The target is a bacterial bis(5'-nucleosyl)-tetraphosphatase [asymmetrical].

Target sequence: MRREKSCGAIVYREGHGQIELLLIKHRFGGHWSFPKGHMESGETEVQTALREVKEETGLSIQLEEGFRECVEYFPKPYIKKQVVYFLGRSLGDEAHRQEEEISELRWVPLADAQRMVTFSNDKNLLKEARKRLFPGPADEAPAQETHRKERGGSFR

Starting minibinder sequence: NLMEIYARIDEIYQQVRAEAKAAGGKETLSEILKKFRERLKKQLGKVLNEQQIENAFEHFKDELKRAQ

This is the structural model for those sequences.
Amino acid sequence: MRREKSCGAIVYREGHGQIELLLIKHRFGGHWSFPKGHMESGETEVQTALREVKEETGLSIQLEEGFRECVEYFPKPYIKKQVVYFLGRSLGDEAHRQEEEISELRWVPLADAQRMVTFSNDKNLLKEARKRLFPGPADEAPAQETHRKERGGSFR
Amino acid sequence: NLMEIYARIDEIYQQVRAEAKAAGGKETLSEILKKFRERLKKQLGKVLNEQQIENAFEHFKDELKRAQ
């Protein structure tokens, strides 16, 4: 079993009284997603995420402590791929797409992002980001939850 | 079966690469990837869902960019 890892981030900003998320669309792809890319030799997960966000969008970000979400799948029967997503506040407002690979960058309100992403994994990532950015009284008292949730065990 | 599906994905990839070589460098990486995605959907869209197609596309894009 071979393992591969990519890292990226859900990038947000605060503007006009709301949280906006940065969505990207790859050239010749039809789906909105988050910036990410393959981990290079000698990099940490954080280093990979910051580099890939900068390469694909031109943005520098400040990562939120304690947010790390992982998505796993098998691109081939003998390869298990892990994609690690962080949550980061943009340190600037002007994004510049990597023109060879990215067809569009868009800042959208969080509710719109939820409707625009297609795949259940991306919808779940947004749900976790929302919980982190807008903690409610119920979110502040998760005493009955186990130490680790098995999110991947219910879906492929 | 699943092994046959993966073999067909790789076959599509090799066909697209061979056409790019025959074009003598006239195709960009983006054009090559567009052909791969379109053929993947056309030939395997009945047996792969959209997430599986996206995963296969992203994996082969990474292979093209990273050389191994």
């Amino acid at each position: 079993m071979r393992r591969e890892k990519s890292c990226g981030a859900i990038v947000y900003r605060e503007g006009h009284g709301q949280i906006e998320l940065l969505l990207i669309k790859h050239r010749f792809g039809g789906h909105w997603s988050f910036p990410k890319g393959h981990m290079e030799s000698g990099e940490t997960e954080v280093q990979t995420a910051l580099r890939e966000v900068k390469e694909e969008t031109g943005l520098s970000i400040q990562l939120e402590e304690g947010f790390r979400e992982c998505v796993e799948y098998f691109p081939k029967p003998y390869i298990k791929k892990q994609v690690v997503y962080f949550l980061g506040r943009s340190l600037g407002d002007e994004a510049h797409r990597q023109e060879e690979e990215i067809s569009e960058l868009r800042w959208v309100p969080l509710a719109d992002a939820q409707r625009m992403v297609t795949f259940s994994n991306d919808k779940n990532l947004l749900k976790e980001a929302r919980k982190r950015l807008f903690p409610g009284p119920a979110d502040e008292a998760p005493a009955q939850e186990t130490h680790r949730k098995e999110r991947g065990g219910s879906f492929r | 079966n699943l092994m046959e599906i993966y073999a067909r994905i790789d076959e599509i990839y090799q066909q697209v690469r061979a056409e790019a070589k025959a074009a003598g460098g006239k195709e960009t990486l983006s054009e090559i990837l567009k052909k791969f995605r379109e053929r993947l959907k056309k030939q395997l869209g009945k047996v792969l869902n959209e997430q599986q197609i996206e995963n296969a596309f992203e994996h082969f894009k990474d292979e093209l960019k990273r050389a191994q």

All structures and binding outcomes described here were predicted by computation, and none was measured in an assay.

The first variant carried Tyr13→Glu in helix 1 of the binder, and predicted affinity increased sharply. The tyrosine had made no lasting contact with the target, whereas the glutamate formed a salt bridge with Lys76 in a target loop. The gain probably came from giving this lysine a complementary charge. This variant became the parent sequence, the basis for further substitutions and comparisons.

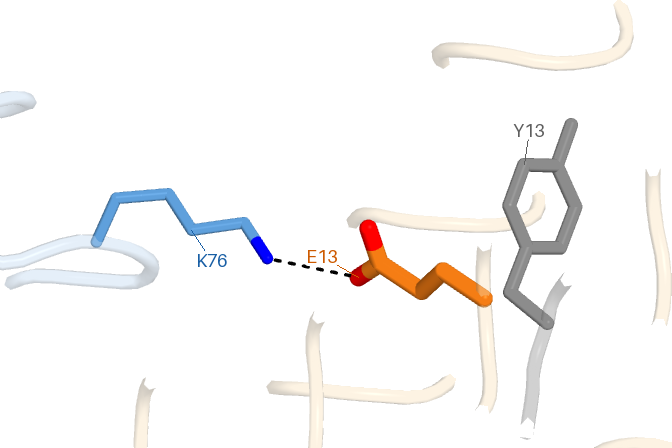
Tyr13→Glu beside target Lys76, with the old side chain in gray, the new one in orange and the target residue in blue. These views use one predicted model apiece and draw its polar contacts as dashes; only those that persist from model to model count as bonds in the text.

Glu50→Trp, in helix 3, left computed binding essentially unchanged. The glutamate had only grazed target His31 and Phe119, while the indole lay against both and reached target Gly30 and Thr118. The broader contact brought no evident benefit, and Glu50 was retained.

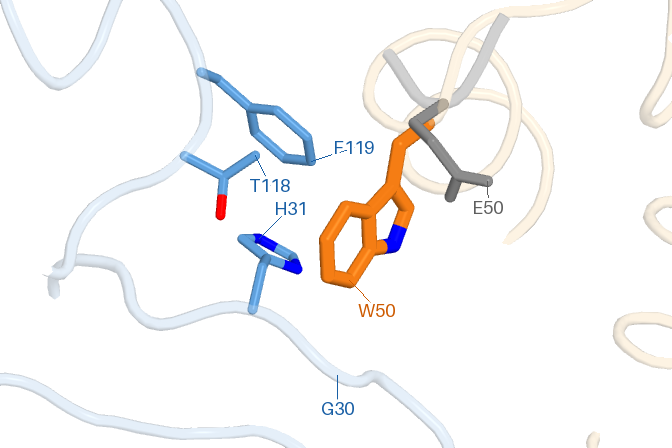
Glu50→Trp with target Gly30, His31, Thr118 and Phe119.

The calculation was indifferent to Met3→Ala + Glu54→Lys + Arg66→Phe. Ala3 gave up the methionine's contact with target Pro77, and Lys54 stayed on target Phe119 but brought a positive charge near target Lys36. Phe66 traded a salt bridge to target Glu4 for packing against target His38 and Glu40. Meanwhile, binder Glu58 paired with target Lys36. Gains and losses may have cancelled, and the set was not kept.

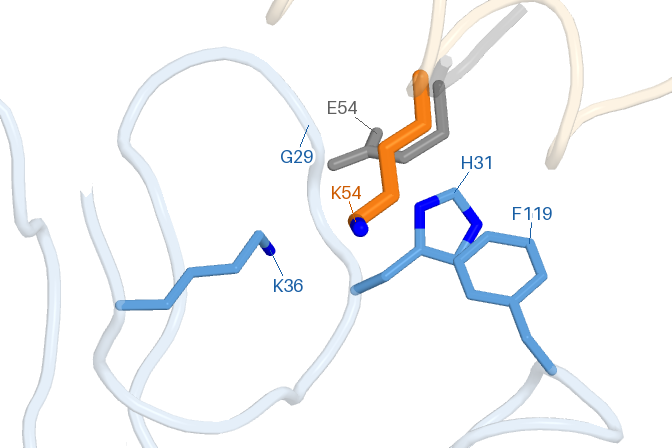
Glu54→Lys with target Gly29, His31, Lys36 and Phe119.

With Glu13→Ser + Glu54→Ser + Glu58→Arg, computed binding went down steeply, and the variant was dropped. It could not be placed reliably on the target, so only the old contacts offered clues. The serines removed the side chains that had met target Lys76 and Phe119, and Arg58 reversed a charge lying near target Lys36. Any of these could have contributed.

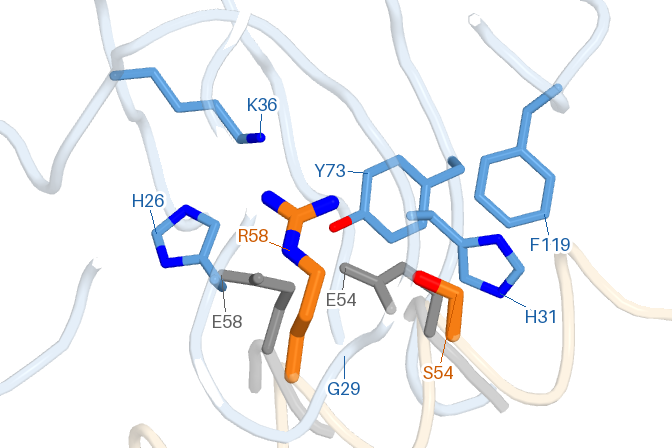
Glu58→Arg and Glu54→Ser near target His26, Lys36 and Phe119.

Glu63→Gln, in helix 3, was expected neither to help nor to hurt. The amide relieved a close approach of like charges with target Glu4, which instead formed a hydrogen bond with binder His59. Elsewhere, binder Ser30 lost its hydrogen bond to the backbone of target Glu100. The parent sequence stood.

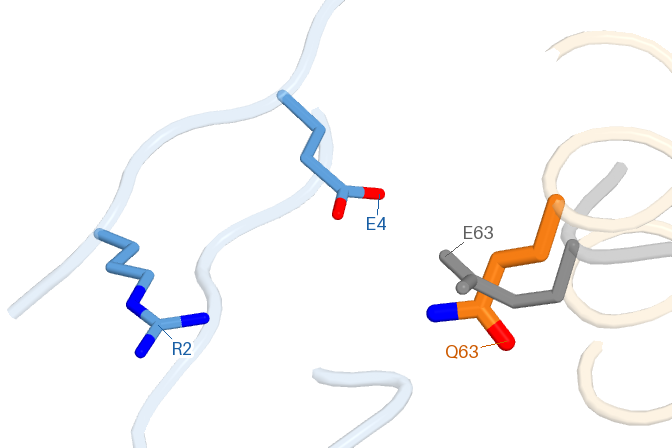
Glu63→Gln with target Arg2 and Glu4.

Predicted affinity held steady with Leu33→Phe in helix 2. Unlike the leucine in the parent sequence, the ring rested consistently against target Phe28. Binder Glu58 gained a salt bridge to target Lys36, but binder Ser30 again lost its hydrogen bond. The substitution was not adopted.

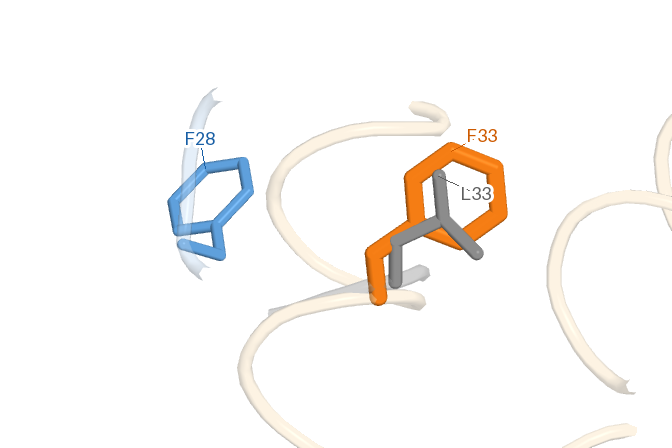
Leu33→Phe beside target Phe28.

Arg37→Ile, also in helix 2, made little difference to computed binding. The arginine had hydrogen-bonded to the backbone of target Phe28 and Gly29, whereas isoleucine kept only the packing against Phe28. Those bonds may have been worth little, as is common where water competes for the same groups. Arg37 stayed.

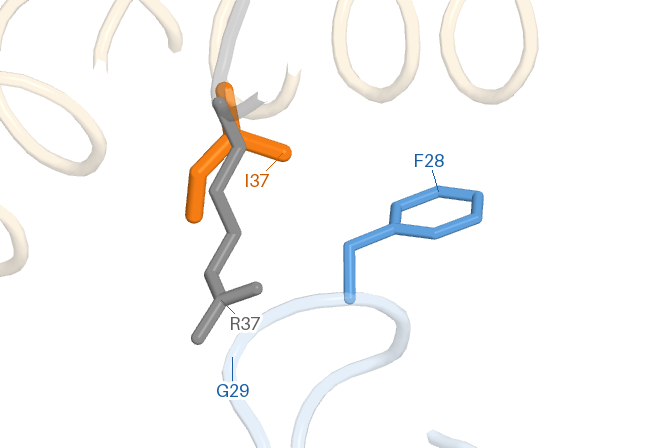
Arg37→Ile with target Phe28 and Gly29.

Ala56→Gln, in helix 3, was favored by the calculation. Alanine had no persistent target contact, but the longer glutamine lay against target Pro75 and hydrogen-bonded to its backbone. The neighboring binder residue Asn55 also gained a backbone hydrogen bond with target Tyr73. An amide can donate to an exposed loop carbonyl, which plausibly explained the benefit. Gln56 joined Glu13 in the parent sequence.

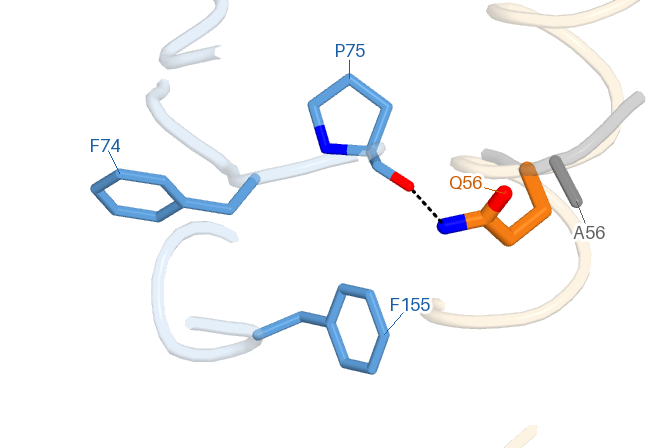
Ala56→Gln with target Phe74, Pro75 and Phe155.

Met3→Leu, near the start of helix 1, left predicted affinity about where it was. Leucine only brushed target Pro77, against which methionine had packed, and binder Tyr6, Leu48 and Gln52 lost contact with target Phe155. These contacts appeared dispensable, and the parent sequence was unchanged.

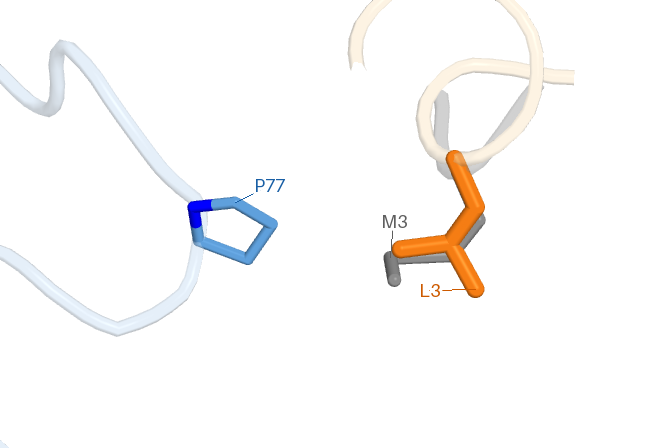
Met3→Leu beside target Pro77.

At the same position, Met3→Ile was neither favored nor disfavored by the calculation. The β-branched side chain made no stable contact with target Pro77 or any other target residue, again suggesting that this position contributed little. Methionine remained.

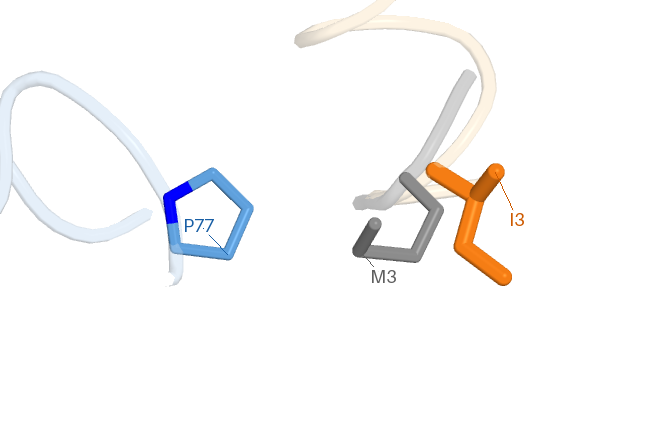
Met3→Ile beside target Pro77.

Asp10→Glu + His59→Arg + Lys65→His was expected to hurt binding severely. Glu10 preserved a salt bridge to target Lys76, and His65 replaced one to target Glu101 with a hydrogen bond and packing. Arg59 kept the histidine's contact with target Pro75 and paired with target Glu4, but came close to the positive charges of target Arg2 and Lys76. Binder Asn55 also lost its backbone hydrogen bond. Repulsion around Arg59 was a plausible cause, although no variant isolated it. The set was discarded.

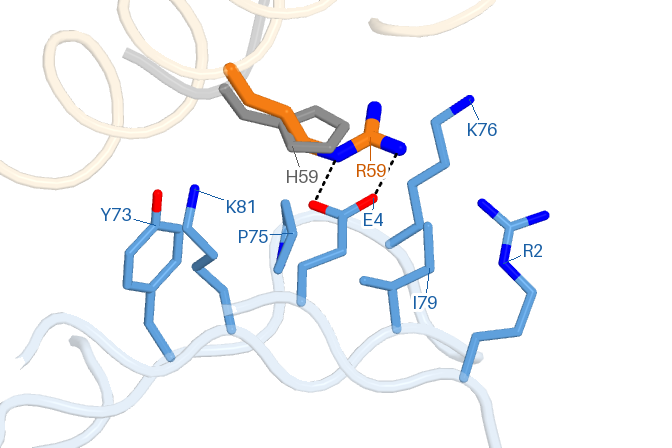
His59→Arg among target Arg2, Glu4, Pro75 and Lys76.

With His59→Phe, computed binding went up. Where histidine had packed against target Pro75 alone, phenylalanine also reached target Lys76 and Ile79. A proline ring, the methylenes of a lysine and an isoleucine together offer a nonpolar surface, which probably suited the uncharged, more hydrophobic ring. Phe59 was carried forward.

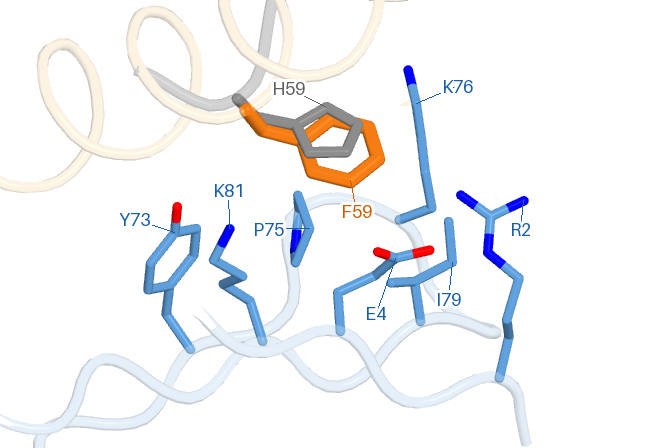
His59→Phe among target Tyr73, Pro75, Lys76 and Ile79.

Lys41→Glu + Glu50→Pro + Lys65→Leu had no appreciable effect on predicted affinity. Binder position 41 did not engage the target with either charge. Pro50 loosened the contact with target Phe119, and Leu65 gave up the salt bridge to target Glu101. Neither interaction seemed essential, and none of the substitutions was kept.

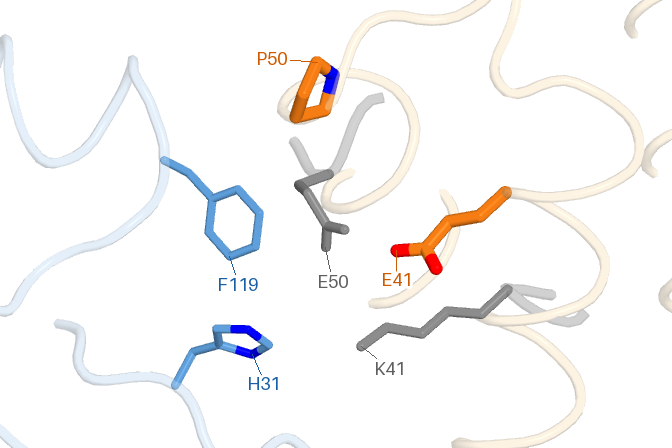
Glu50→Pro and Lys41→Glu, shown with target His31 and Phe119.

For Glu54→Tyr + Phe57→Asn + Glu58→Asp, all in helix 3, predicted affinity increased. Tyr54 maintained the contact with target Phe119, added packing against target His31 and hydrogen-bonded to target Lys36. Asp58 formed a salt bridge with that lysine, which the longer glutamate had only skimmed, and Asn57 stayed against target Phe28 as the phenylalanine had. Better engagement of the lysine and nearby rings may have outweighed the loss of contacts from binder Glu50 and Gln51, though the credit could not be divided. All three entered the parent sequence.

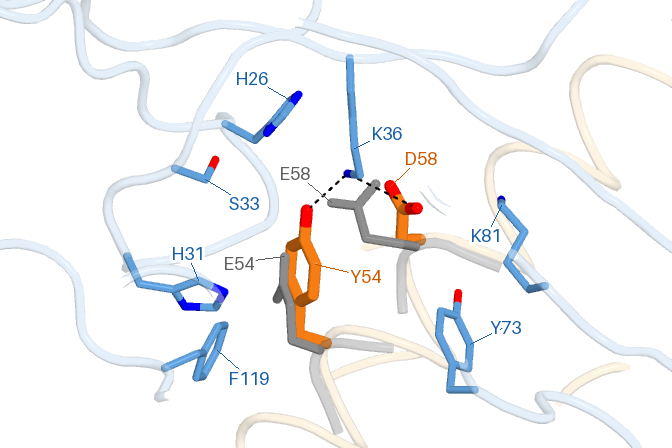
Glu54→Tyr and Glu58→Asp near target His31, Lys36 and Phe119.

Tyr6→Arg, in helix 1, was disfavored by the calculation. Tyrosine had hydrogen-bonded to the backbone of target Phe74 and lain along target Pro75, Lys76 and Pro77. Arginine kept only the Pro77 contact, suggesting that a flexible cation could not reproduce the fit of the ring and its hydroxyl. Tyr6 was retained.

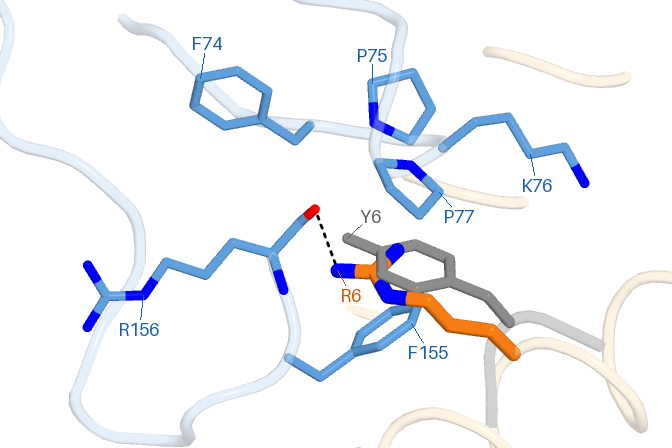
Tyr6→Arg with target Phe74, Pro75, Lys76 and Pro77.

After Lys65→Arg, near the end of helix 3, computed binding stayed level. Either cation formed the salt bridge with target Glu101, although binder Leu29 lost its contact with that residue in the variant. The substitution was not taken up.

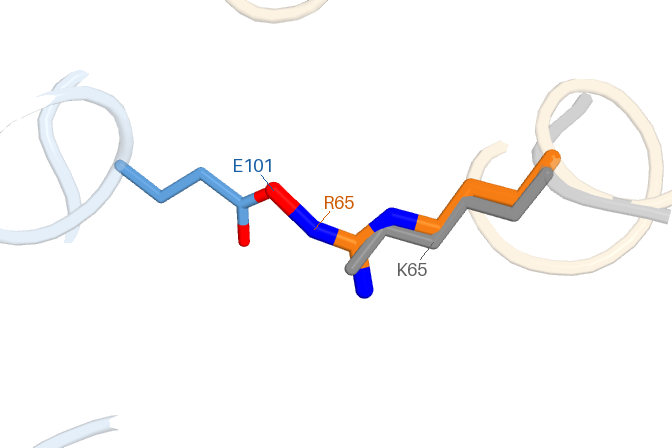
Lys65→Arg beside target Glu101.

The best design overall combined Tyr13→Glu + Glu54→Tyr + Ala56→Gln + Phe57→Asn + Glu58→Asp + His59→Phe. Its predicted affinity was far above that of the starting sequence, and its interface was modelled with confidence.

Final sequence: NLMEIYARIDEIEQQVRAEAKAAGGKETLSEILKKFRERLKKQLGKVLNEQQIYNQNDFFKDELKRAQ

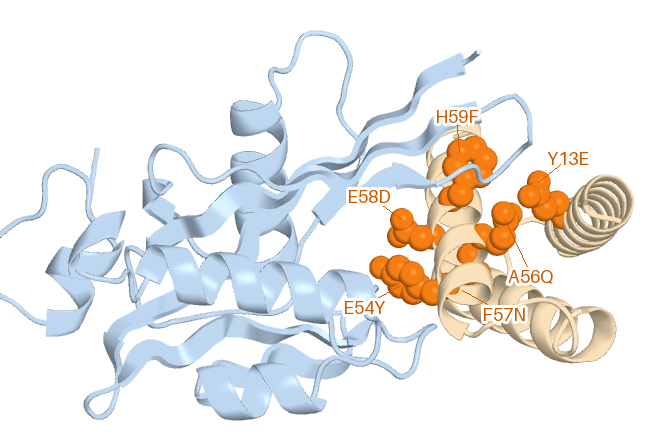
The final complex, with the target in pale blue, the binder in pale orange and side chains that differ from the start as orange spheres.

Taken together, the predictions favored a binder that gripped the target segment from Phe74 to Ile79 with helices 1 and 3. On the binder, this meant glutamate at 13 to pair with target Lys76, tyrosine at 6 and glutamine at 56 to pack along the loop and bond to its backbone, and a nonpolar aromatic ring at 59. Tyrosine at 54, asparagine at 57 and aspartate at 58 were favored as a group, facing target Phe28, His31, Lys36 and Phe119.

Binder positions 3, 33, 37, 50, 63 and 65 tolerated substitution, and larger rings at 33 or 50 bought no predicted gain. The calculation disfavored arginine at 6, as well as the combinations that put arginine at 58 or 59. All three positions lay near target lysines, so the predictions argued against adding positive charge there.